# Editing a nanobody against a bacterial 4-vinyl reductase domain

The target was a bacterial 4-vinyl reductase (4VR) domain-containing protein, possibly a single domain of it: MQLVLDHKFDQKTGRHFINDTQIVFHCHHFTTLYTQLAIDAGKTALLANVAEENFLKILTDYYKQHGIESLDDKIEIACQYYSAIGLGTLEVCFIGKYSGEVKSANSHIEMGWIKKWSKYDKSVNYIGCGYVAAMFSAIFDNPLNSFHVEETKSIVKGDEYTMFKVVKN

The starting binder was a nanobody of 118 residues: QVQLQESGGGLVQAGGSLRLSCAASAADIRDLIVGWYRQAPGKERAAAAAAFGRKRTSAADSVKGRFTISRDNAKNTVYLQMNSLKPEDTAVYYCAADDLDTDDGLYWGQGTQVTVSS

Predicted complex (target, then binder):
């Protein structure tokens, strides 16, 4: 299944749209900045939850609008969308209704973090955690906050790749 | 309600092979996410391999390249082919199914013992 990514630029208003959602382009440094600000404010759970809420709506609306029903197609679309918005790559190692593991060998948030701040002793990809939680909820038709996601491997801690572990609450 | 029956366990020397079977009843395995889990003595049950979707499979890093999961739809059976077995593969192996249409949790088989001697 191939993601439909319909980009339009309305020159009259100066607005970009992806699949009728207005977007603003920015470099990956903004996601690193959002992450650093959330860490400094002690609001990393809020950052993950805001990311989850946004992406749950996006993926759920996409699946409904395009009649995406099979597990395989939902996985493919969710992984393709993560890459299409510039967050990196996802590889689903296992996915079920109660748990899963998702690998990210190319993580633009974490590579941006390393470039700006060097390696770190804690994982930082709260936006990625929110996305993966949204992905599981969208695929299995669960509400927000149905899945807990944590990084069990992290590129910023020196691991070869980032690994998200998913457990249903 | 899905029911699962494992078979094919036993004693094998290191470097050997076994094929585990998981026969399903009361549901078509094509409508399930089916996985193999294992529990070594004194350890928590952990995923070893899974089959999901039409042709997606996964394996834990510790068994990648050695274990292969496959399906026989005509027999409604999922197989775990285990090659190049090591003593650390000694465990009870469980088949589990996740039915996408229910919230009943995972359906588990009874388990089959695999013992790898050095």
């Amino acid at each position: 299944m191939q993601l439909v990514l319909d980009h339009k630029f309305d020159q009259k208003t100066g607005r970009h749209f992806i699949n009728d959602t207005q977007i603003v382009f920015h470099c990956h440094h903004f996601t690193t900045l959002y992450t650093q600000l959330a860490i400094d404010a002690g609001k990393t759970a809020l950052l993950a939850n805001v990311a989850e809420e946004n992406f749950l709506k996006i993926l759920t609306d996409y699946y409904k609008q395009h009649g995406i029903e099979s597990l395989d197609d939902k996985i493919e679309i969710a992984c393709q969308y993560y890459s299409a918005i510039g967050l990196g790559t996802l590889e689903v190692c296992f996915i079920g209704k109660y748990s899963g593991e998702v690998k990210s060998a190319n993580s633009h948030i974490e590579m941006g973090w390393i470039k700006k701040w060097s390696k770190y002793d804690k994982s930082v990809n709260y936006i990625g955690c929110g996305y993966v939680a949204a992905m599981f909820s969208a695929i299995f038709d669960n509400p927000l906050n149905s899945f807990h996601v944590e990084e069990t491997k992290s590129i910023v801690k020196g691991d070869e790749y980032t690994m998200f572990k998913v457990v249903k609450n | 309600q899905v029911q699962l029956q494992e078979s094919g366990g036993g004693l094998v020397q290191a470097g050997g092979s076994l094929r585990l079977s998981c026969a399903a009843s009361a549901a078509d395995i094509r409508d399930l996410i089916v996985g193999w889990y294992r529990q070594a003595p004194g350890k928590e049950r952990a995923a070893a391999a899974a089959a999901f979707g039409r042709k997606r499979t996964s394996a834990a890093d510790s068994v990648k390249g050695r274990f292969t999961i496959s399906r026989d739809n005509a027999k409604n059976t999922v197989y775990l082919q285990m090659n190049s077995l090591k003593p650390e593969d000694t465990a009870v192996y469980y088949c589990a199914a996740d039915d996408l249409d229910t919230d009943d949790g995972l359906y588990w088989g009874q388990g089959t013992q695999v013992t790898v001697s050095s």

The site considered here included target strand residues E91 to G96, the adjoining loop at K97 and Y98, and helical residues L71, D72, I75 and F140. All structures and changes in binding below came from computation, not experiment. Each mutant was built from the best design so far, called the current lead, and compared with it. Edits always refer to the binder, and numbering runs sequentially along each chain instead of following an antibody scheme.

## The CDR3 and CDR2 loops

The first mutant, D103Y, replaced an acidic CDR3 residue with an aromatic one. The starting design had no reliable placement on the target, so D103 had no assignable partner. With D103Y, predicted binding weakened. The placement stayed uncertain, leaving no contacts to explain the loss.

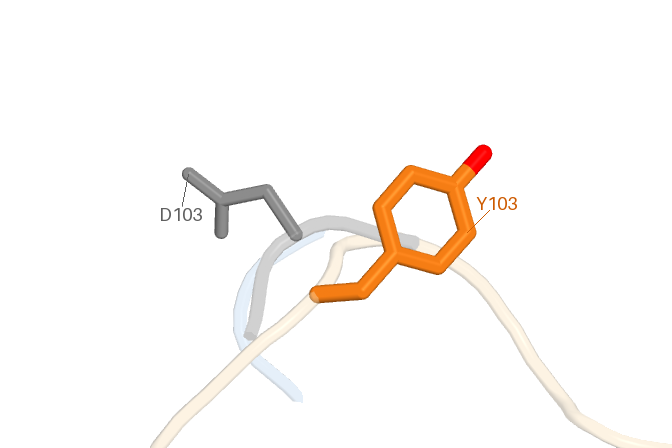
D103Y with the old binder overlaid on the new pose, the old side chain gray and the new one orange; target residues, blue in the close-ups, are too distant to appear here. Dashes in these pictures mark polar contacts in a single prediction; the discussion ignores those that don't recur across predictions.

D99G removed another CDR3 side chain whose partners were unknown. This mutant gave a predicted loss of affinity and no dependable pose. Glycine can loosen a loop, but nothing showed whether that mattered here.

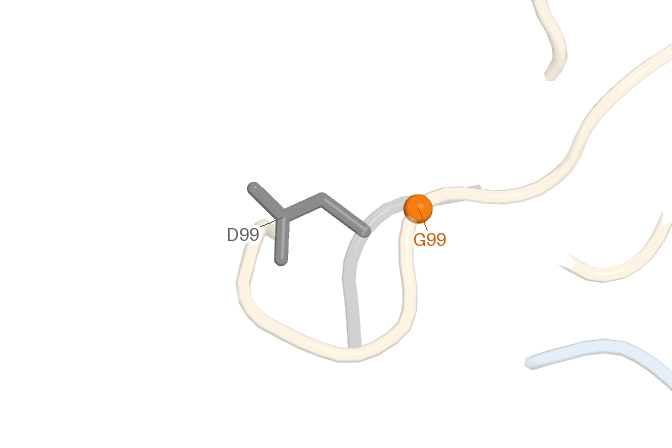
D99G, with no target residue near enough to draw.

The next mutant combined G53K in CDR2 with D98V and L106W in CDR3, all at positions without established contacts. I would call the combination a predicted loser for binding. Its pose was also unresolved, and no single edit could be blamed.

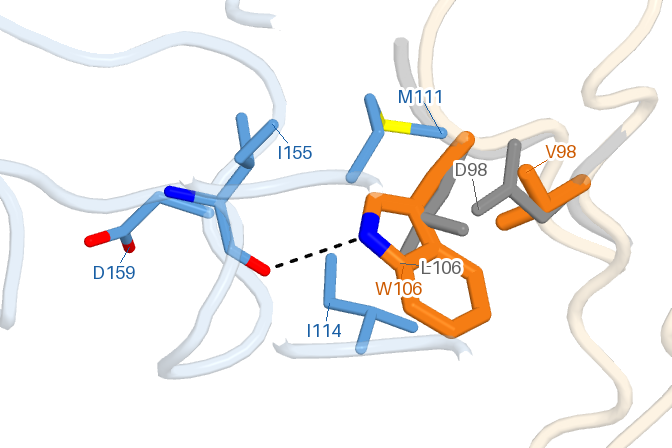
L106W and D98V, with the old binder overlaid on the new pose and target M111, I114, I155 and D159 drawn.

R56F, D99E and D103N together exchanged a CDR2 arginine for an aromatic ring, lengthened one CDR3 acid and neutralized another. None of the original residues had a known partner. These edits were expected to lower affinity, and the model again offered no trustworthy interface to interpret.

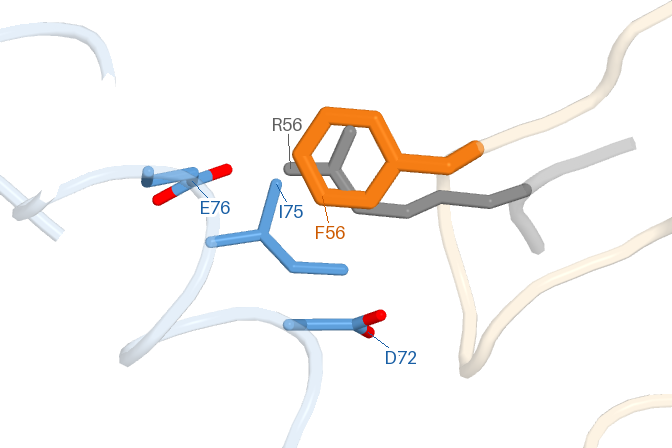
R56F with target D72, I75 and E76.

F52L, D98E and D99I trimmed a hydrophobic CDR2 residue and altered adjacent CDR3 acids, likewise without defined contacts. For this mutant, computed affinity declined. Its placement remained unsettled, and the starting design stayed the current lead.

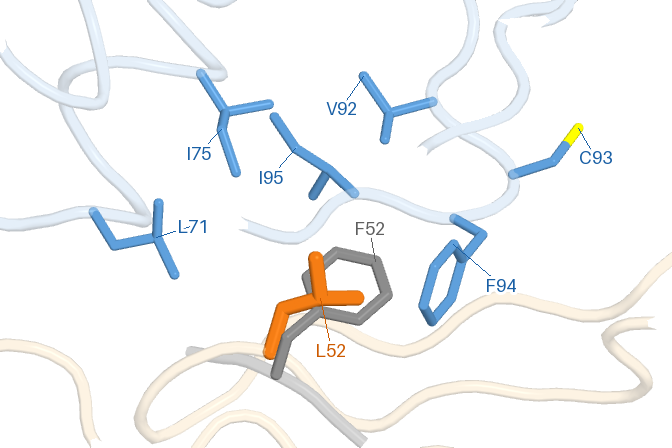
F52L with target L71, I75 and V92 to I95.

## The flank of CDR2 and the end of CDR3

S58T added a methyl group to a CDR2 serine that had no assignable contact. The edit made predicted binding stronger, and the mutant became the current lead. The binder now had a credible pose, in which T58 rested against target C93 and hydrogen-bonded to its backbone. Threonine keeps serine's hydroxyl, adds nonpolar surface and favors an extended backbone, all of which plausibly suited a position beside a strand.

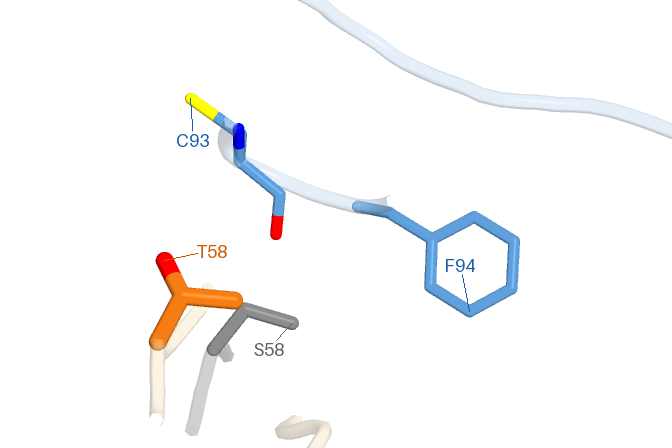
S58T with target C93 and F94.

The next mutant carried R54E and K55N in CDR2 and L106Q in CDR3. The backbone of binder R54 had hydrogen-bonded to target D72, K55 had only grazed that residue, and L106 had made no persistent contact. With these edits, predicted binding improved greatly, and all three were carried forward.

Binder Q106 now lay against target Y98, while E54 and N55 had no stable partners. Elsewhere, binder I33 met target G96, binder Y37 met target F94, and binder A59 formed a backbone-to-backbone hydrogen bond with target C93. Binder T58 gave up its contacts with that cysteine, and binder R56 lost a hydrogen bond to the backbone of target D72. The gain probably reflected a reseating of the whole binder and could not be credited to one edit. Charge pairing alone would not have anticipated it, since positive charges were removed near an acidic target residue.

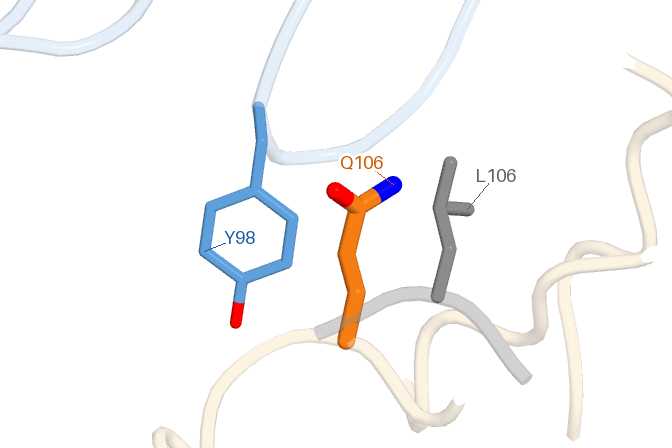
L106Q with target Y98.

## Backbone and side chains along the target's C93 to Y98 segment

D99L changed a CDR3 residue that hydrogen-bonded to target K97 through its own backbone. The mutant was near parity in predicted affinity and was not kept. L99 made the same bond, suggesting that this contact did not need the acidic side chain. The earlier loss with glycine, in a binder lacking a defined pose, cautioned against assuming that any residue would do.

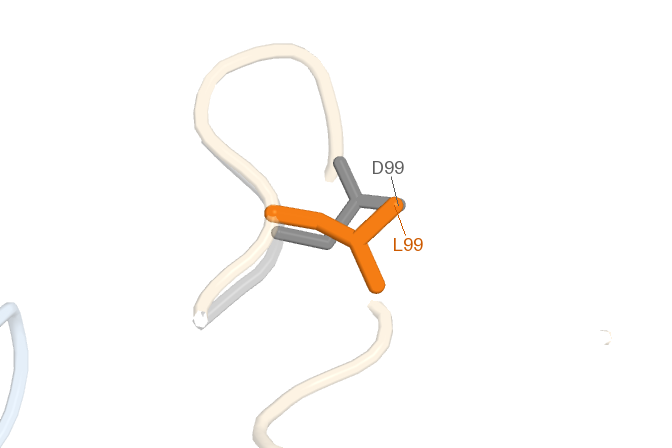
D99L, with no target residue within drawing range.

D98T altered the neighboring aspartate, which hydrogen-bonded to the backbone of target K97 and lay against target K97 and Y98. I would call D98T a heavy loser for predicted binding. The binder no longer had a reliable pose. Threonine is uncharged and branches close to the backbone, so it probably could not reproduce the carboxylate's fit to this loop.

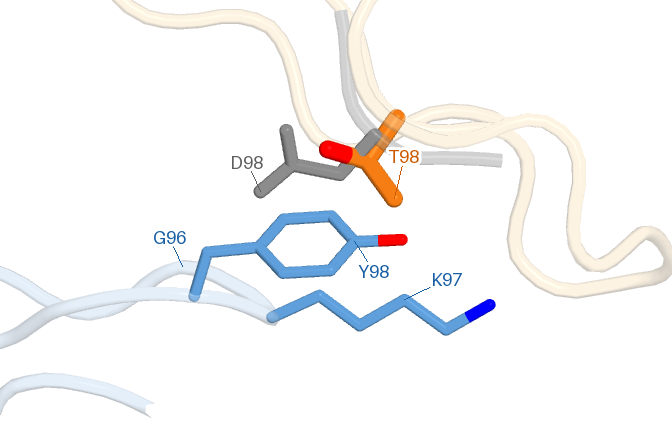
D98T with target G96, K97 and Y98.

A59R put a long, charged side chain on the CDR2 residue whose backbone paired with that of target C93. The edit was expected to leave affinity essentially intact, and the current lead was retained. R59 preserved the backbone bond and added no contact, presumably because its side chain pointed away from the target.

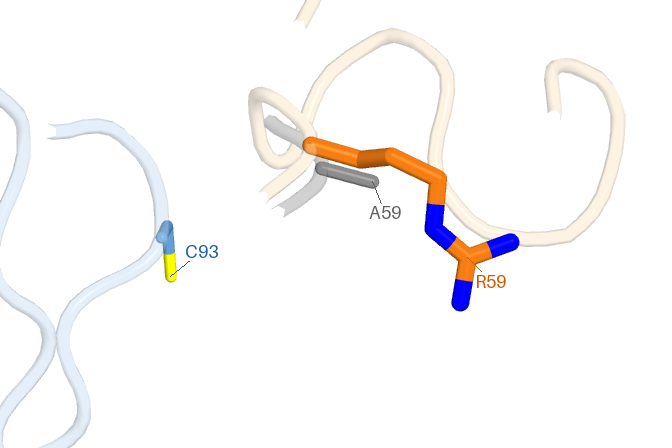
A59R with target C93.

A59G instead removed the methyl group from the same backbone-paired alanine. For this mutant, computed affinity held roughly steady, and alanine stayed. G59 also kept the bond to target C93. Similar results across such different sizes suggested that this position contributed mainly through its backbone.

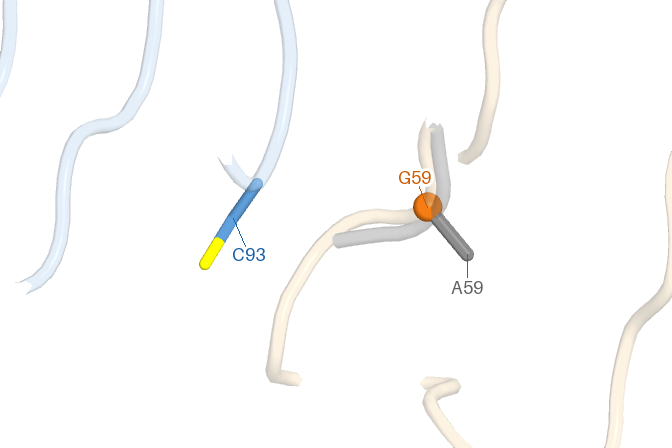
A59G with target C93.

## The hydrophobic surface around target L71 and I95

I33Y enlarged a CDR1 residue that nestled against target L71, G96 and F140. The edit made predicted binding much weaker, and the pose became uncertain. A compact aliphatic side chain apparently suited this largely nonpolar spot, whereas tyrosine's rigid ring and hydroxyl may have been too bulky or too polar.

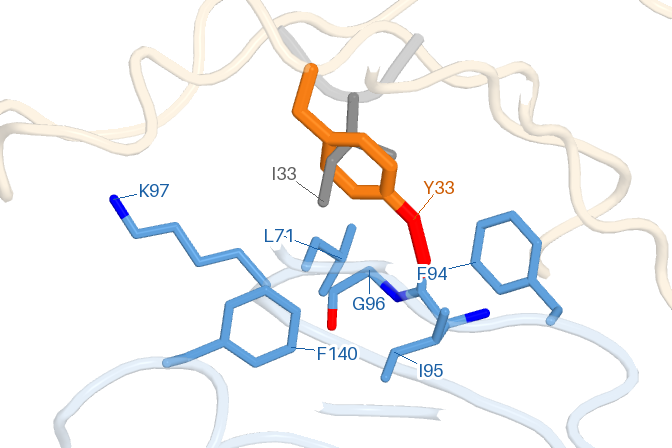
I33Y with target L71, F94 to K97 and F140.

F52T replaced a CDR2 ring that contacted target L71, D72, I75 and I95 with a small polar side chain. With F52T, predicted binding improved, and the mutant became the current lead. T52 still touched target L71 and now hydrogen-bonded to target D72. Binder E54 came to rest on target S70, forming hydrogen bonds to it and to the backbone of target D72, while binder R56 lost a salt bridge to that aspartate. The smaller residue may have let CDR2 settle against the start of the helix, with new hydrogen bonds outweighing the lost packing.

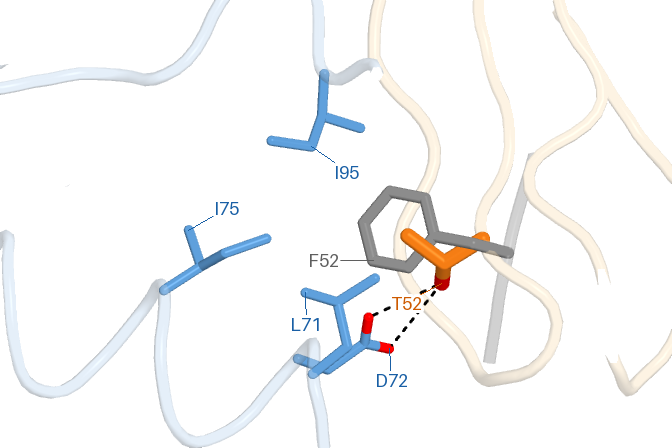
F52T with target L71, D72, I75 and I95.

T58S restored the original serine. In the current lead, binder T58 lay along target V92, C93, F94 and I95 and hydrogen-bonded to the backbone of target I95. The reversion gave a predicted loss of affinity and was discarded. S58 only brushed the strand, and other contacts disappeared: binder E54's hydrogen bond to target S70, binder D61's to target E101, and binder L100's packing on target F140. Threonine had thus been favored in two backgrounds, suggesting that its methyl group helped seat the wider interface.

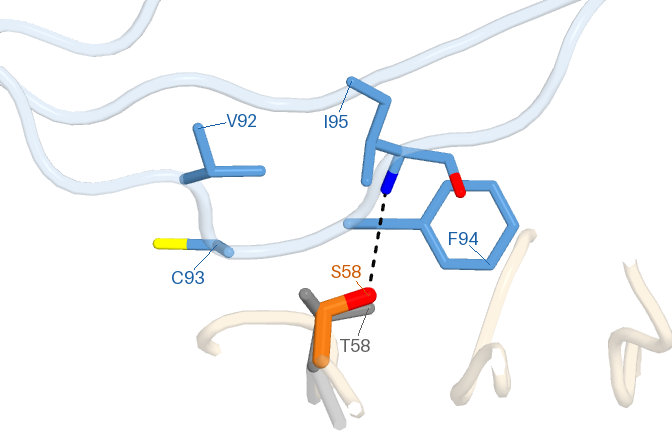
T58S with target V92, C93, F94 and I95.

## CDR3 and the surroundings of target K97

D98T was then tried in the background containing T52, where binder D98 still touched target K97 and Y98 and bonded to the lysine's backbone. I would call it a predicted loser by a wide margin. The defined pose vanished again, so the change in CDR2 had apparently not eased the dependence on this aspartate.

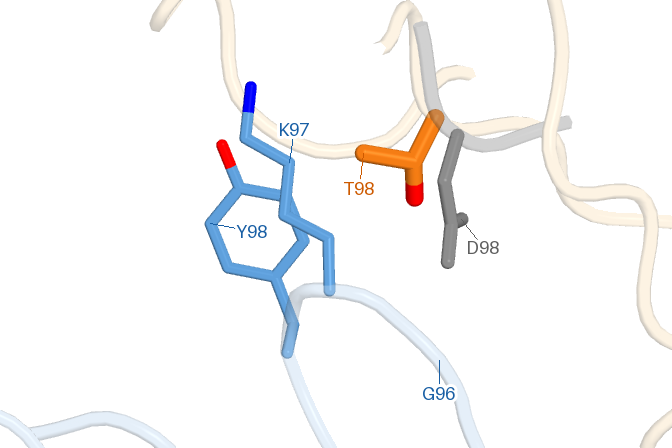
D98T in the T52 background, with target G96, K97 and Y98.

D98E kept the charge of this loop-contacting residue but extended it by a methylene group. The edit was expected to lower affinity sharply. E98 nevertheless retained the hydrogen bond and touched target G96, K97 and Y98, and binder R56 regained its salt bridge to target D72. However, binder T58 lost its packing and hydrogen bond with target I95, and binder E54 no longer packed against target D72. The longer side chain may have preserved its own contacts by displacing CDR2.

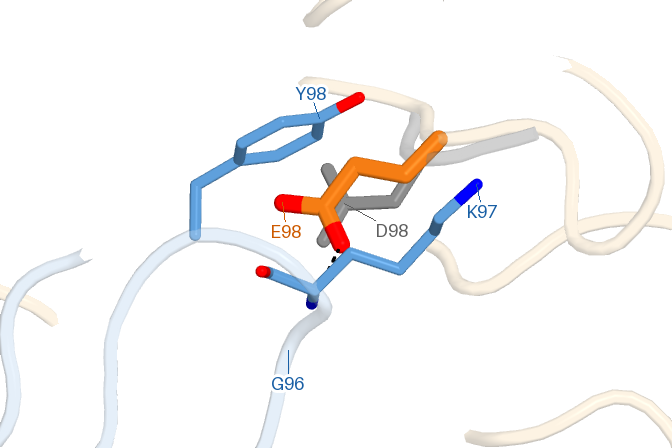
D98E with target G96, K97 and Y98.

D98N posed the complementary question, keeping roughly the shape that fitted against target K97 and Y98 while removing the charge. For this mutant, computed affinity declined steeply, and no dependable pose remained. An amide is a weaker hydrogen-bond acceptor than a carboxylate and lacks its attraction to a nearby lysine. Together, the substitutions suggested that position 98 needed both aspartate's charge and its short reach.

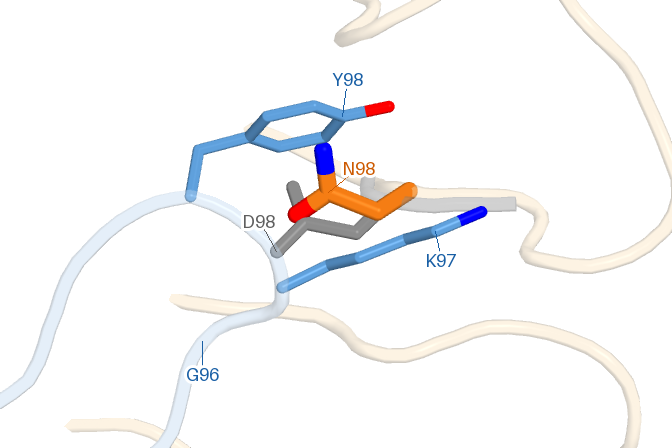
D98N overlaid on the earlier design's pose, with target G96, K97 and Y98.

Another mutant combined I33R, R56W and D99E. Binder I33 had contacted target L71, G96 and F140, while binder R56 had leaned on target I75 and bonded through its backbone to target D72. Binder D99 had supplied a backbone bond to target K97. The combination made predicted binding far weaker and left the placement unresolved. Arginine in the nonpolar spot at position 33 was a plausible cause, although the edits were not separated.

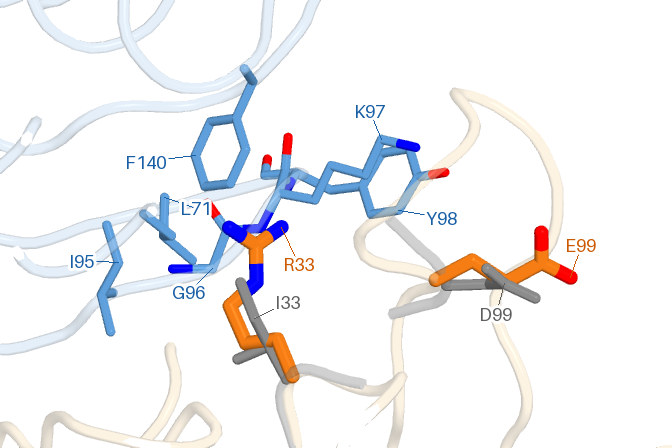
I33R and D99E overlaid on the earlier design's pose, with target L71, I95 to Y98 and F140.

## The assembled interface

The best design carried F52T, R54E, K55N, S58T and L106Q: QVQLQESGGGLVQAGGSLRLSCAASAADIRDLIVGWYRQAPGKERAAAAAATGENRTTAADSVKGRFTISRDNAKNTVYLQMNSLKPEDTAVYYCAADDLDTDDGQYWGQGTQVTVSS

It had a confidently modelled interface and far stronger predicted binding than the start.

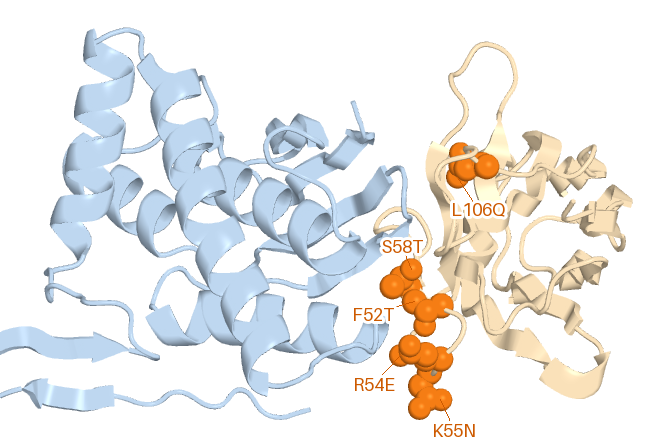
The final complex, with the target pale blue, the binder pale orange and the side chains that differ from the start shown as orange spheres.

The predictions favored a binder lying along the target's V92 to I95 strand, with threonine at position 58 and the backbones of binder A59 and A60 bonded to target C93. Binder Y37, A47 and A50 covered target F94. Farther along, binder D61 and K64 formed salt bridges with target K153 and E91, respectively, although these were never tested by editing.

At the helical surface, the predictions favored compact isoleucine at binder position 33, which shared target L71 and F140 with binder L100, and a small hydrogen-bonding threonine at position 52 beside target D72. At the target's K97 and Y98 loop, they strongly favored aspartate at binder position 98. Binder E54, N55 and Q106 were supported only as a set.

Binder position 59 tolerated arginine or glycine, and position 99 tolerated leucine, without predicted benefit. The edits to avoid, according to the predictions, were a bulky polar residue at 33, loss of the methyl group at 58, and any lengthening or neutralizing of the aspartate at 98.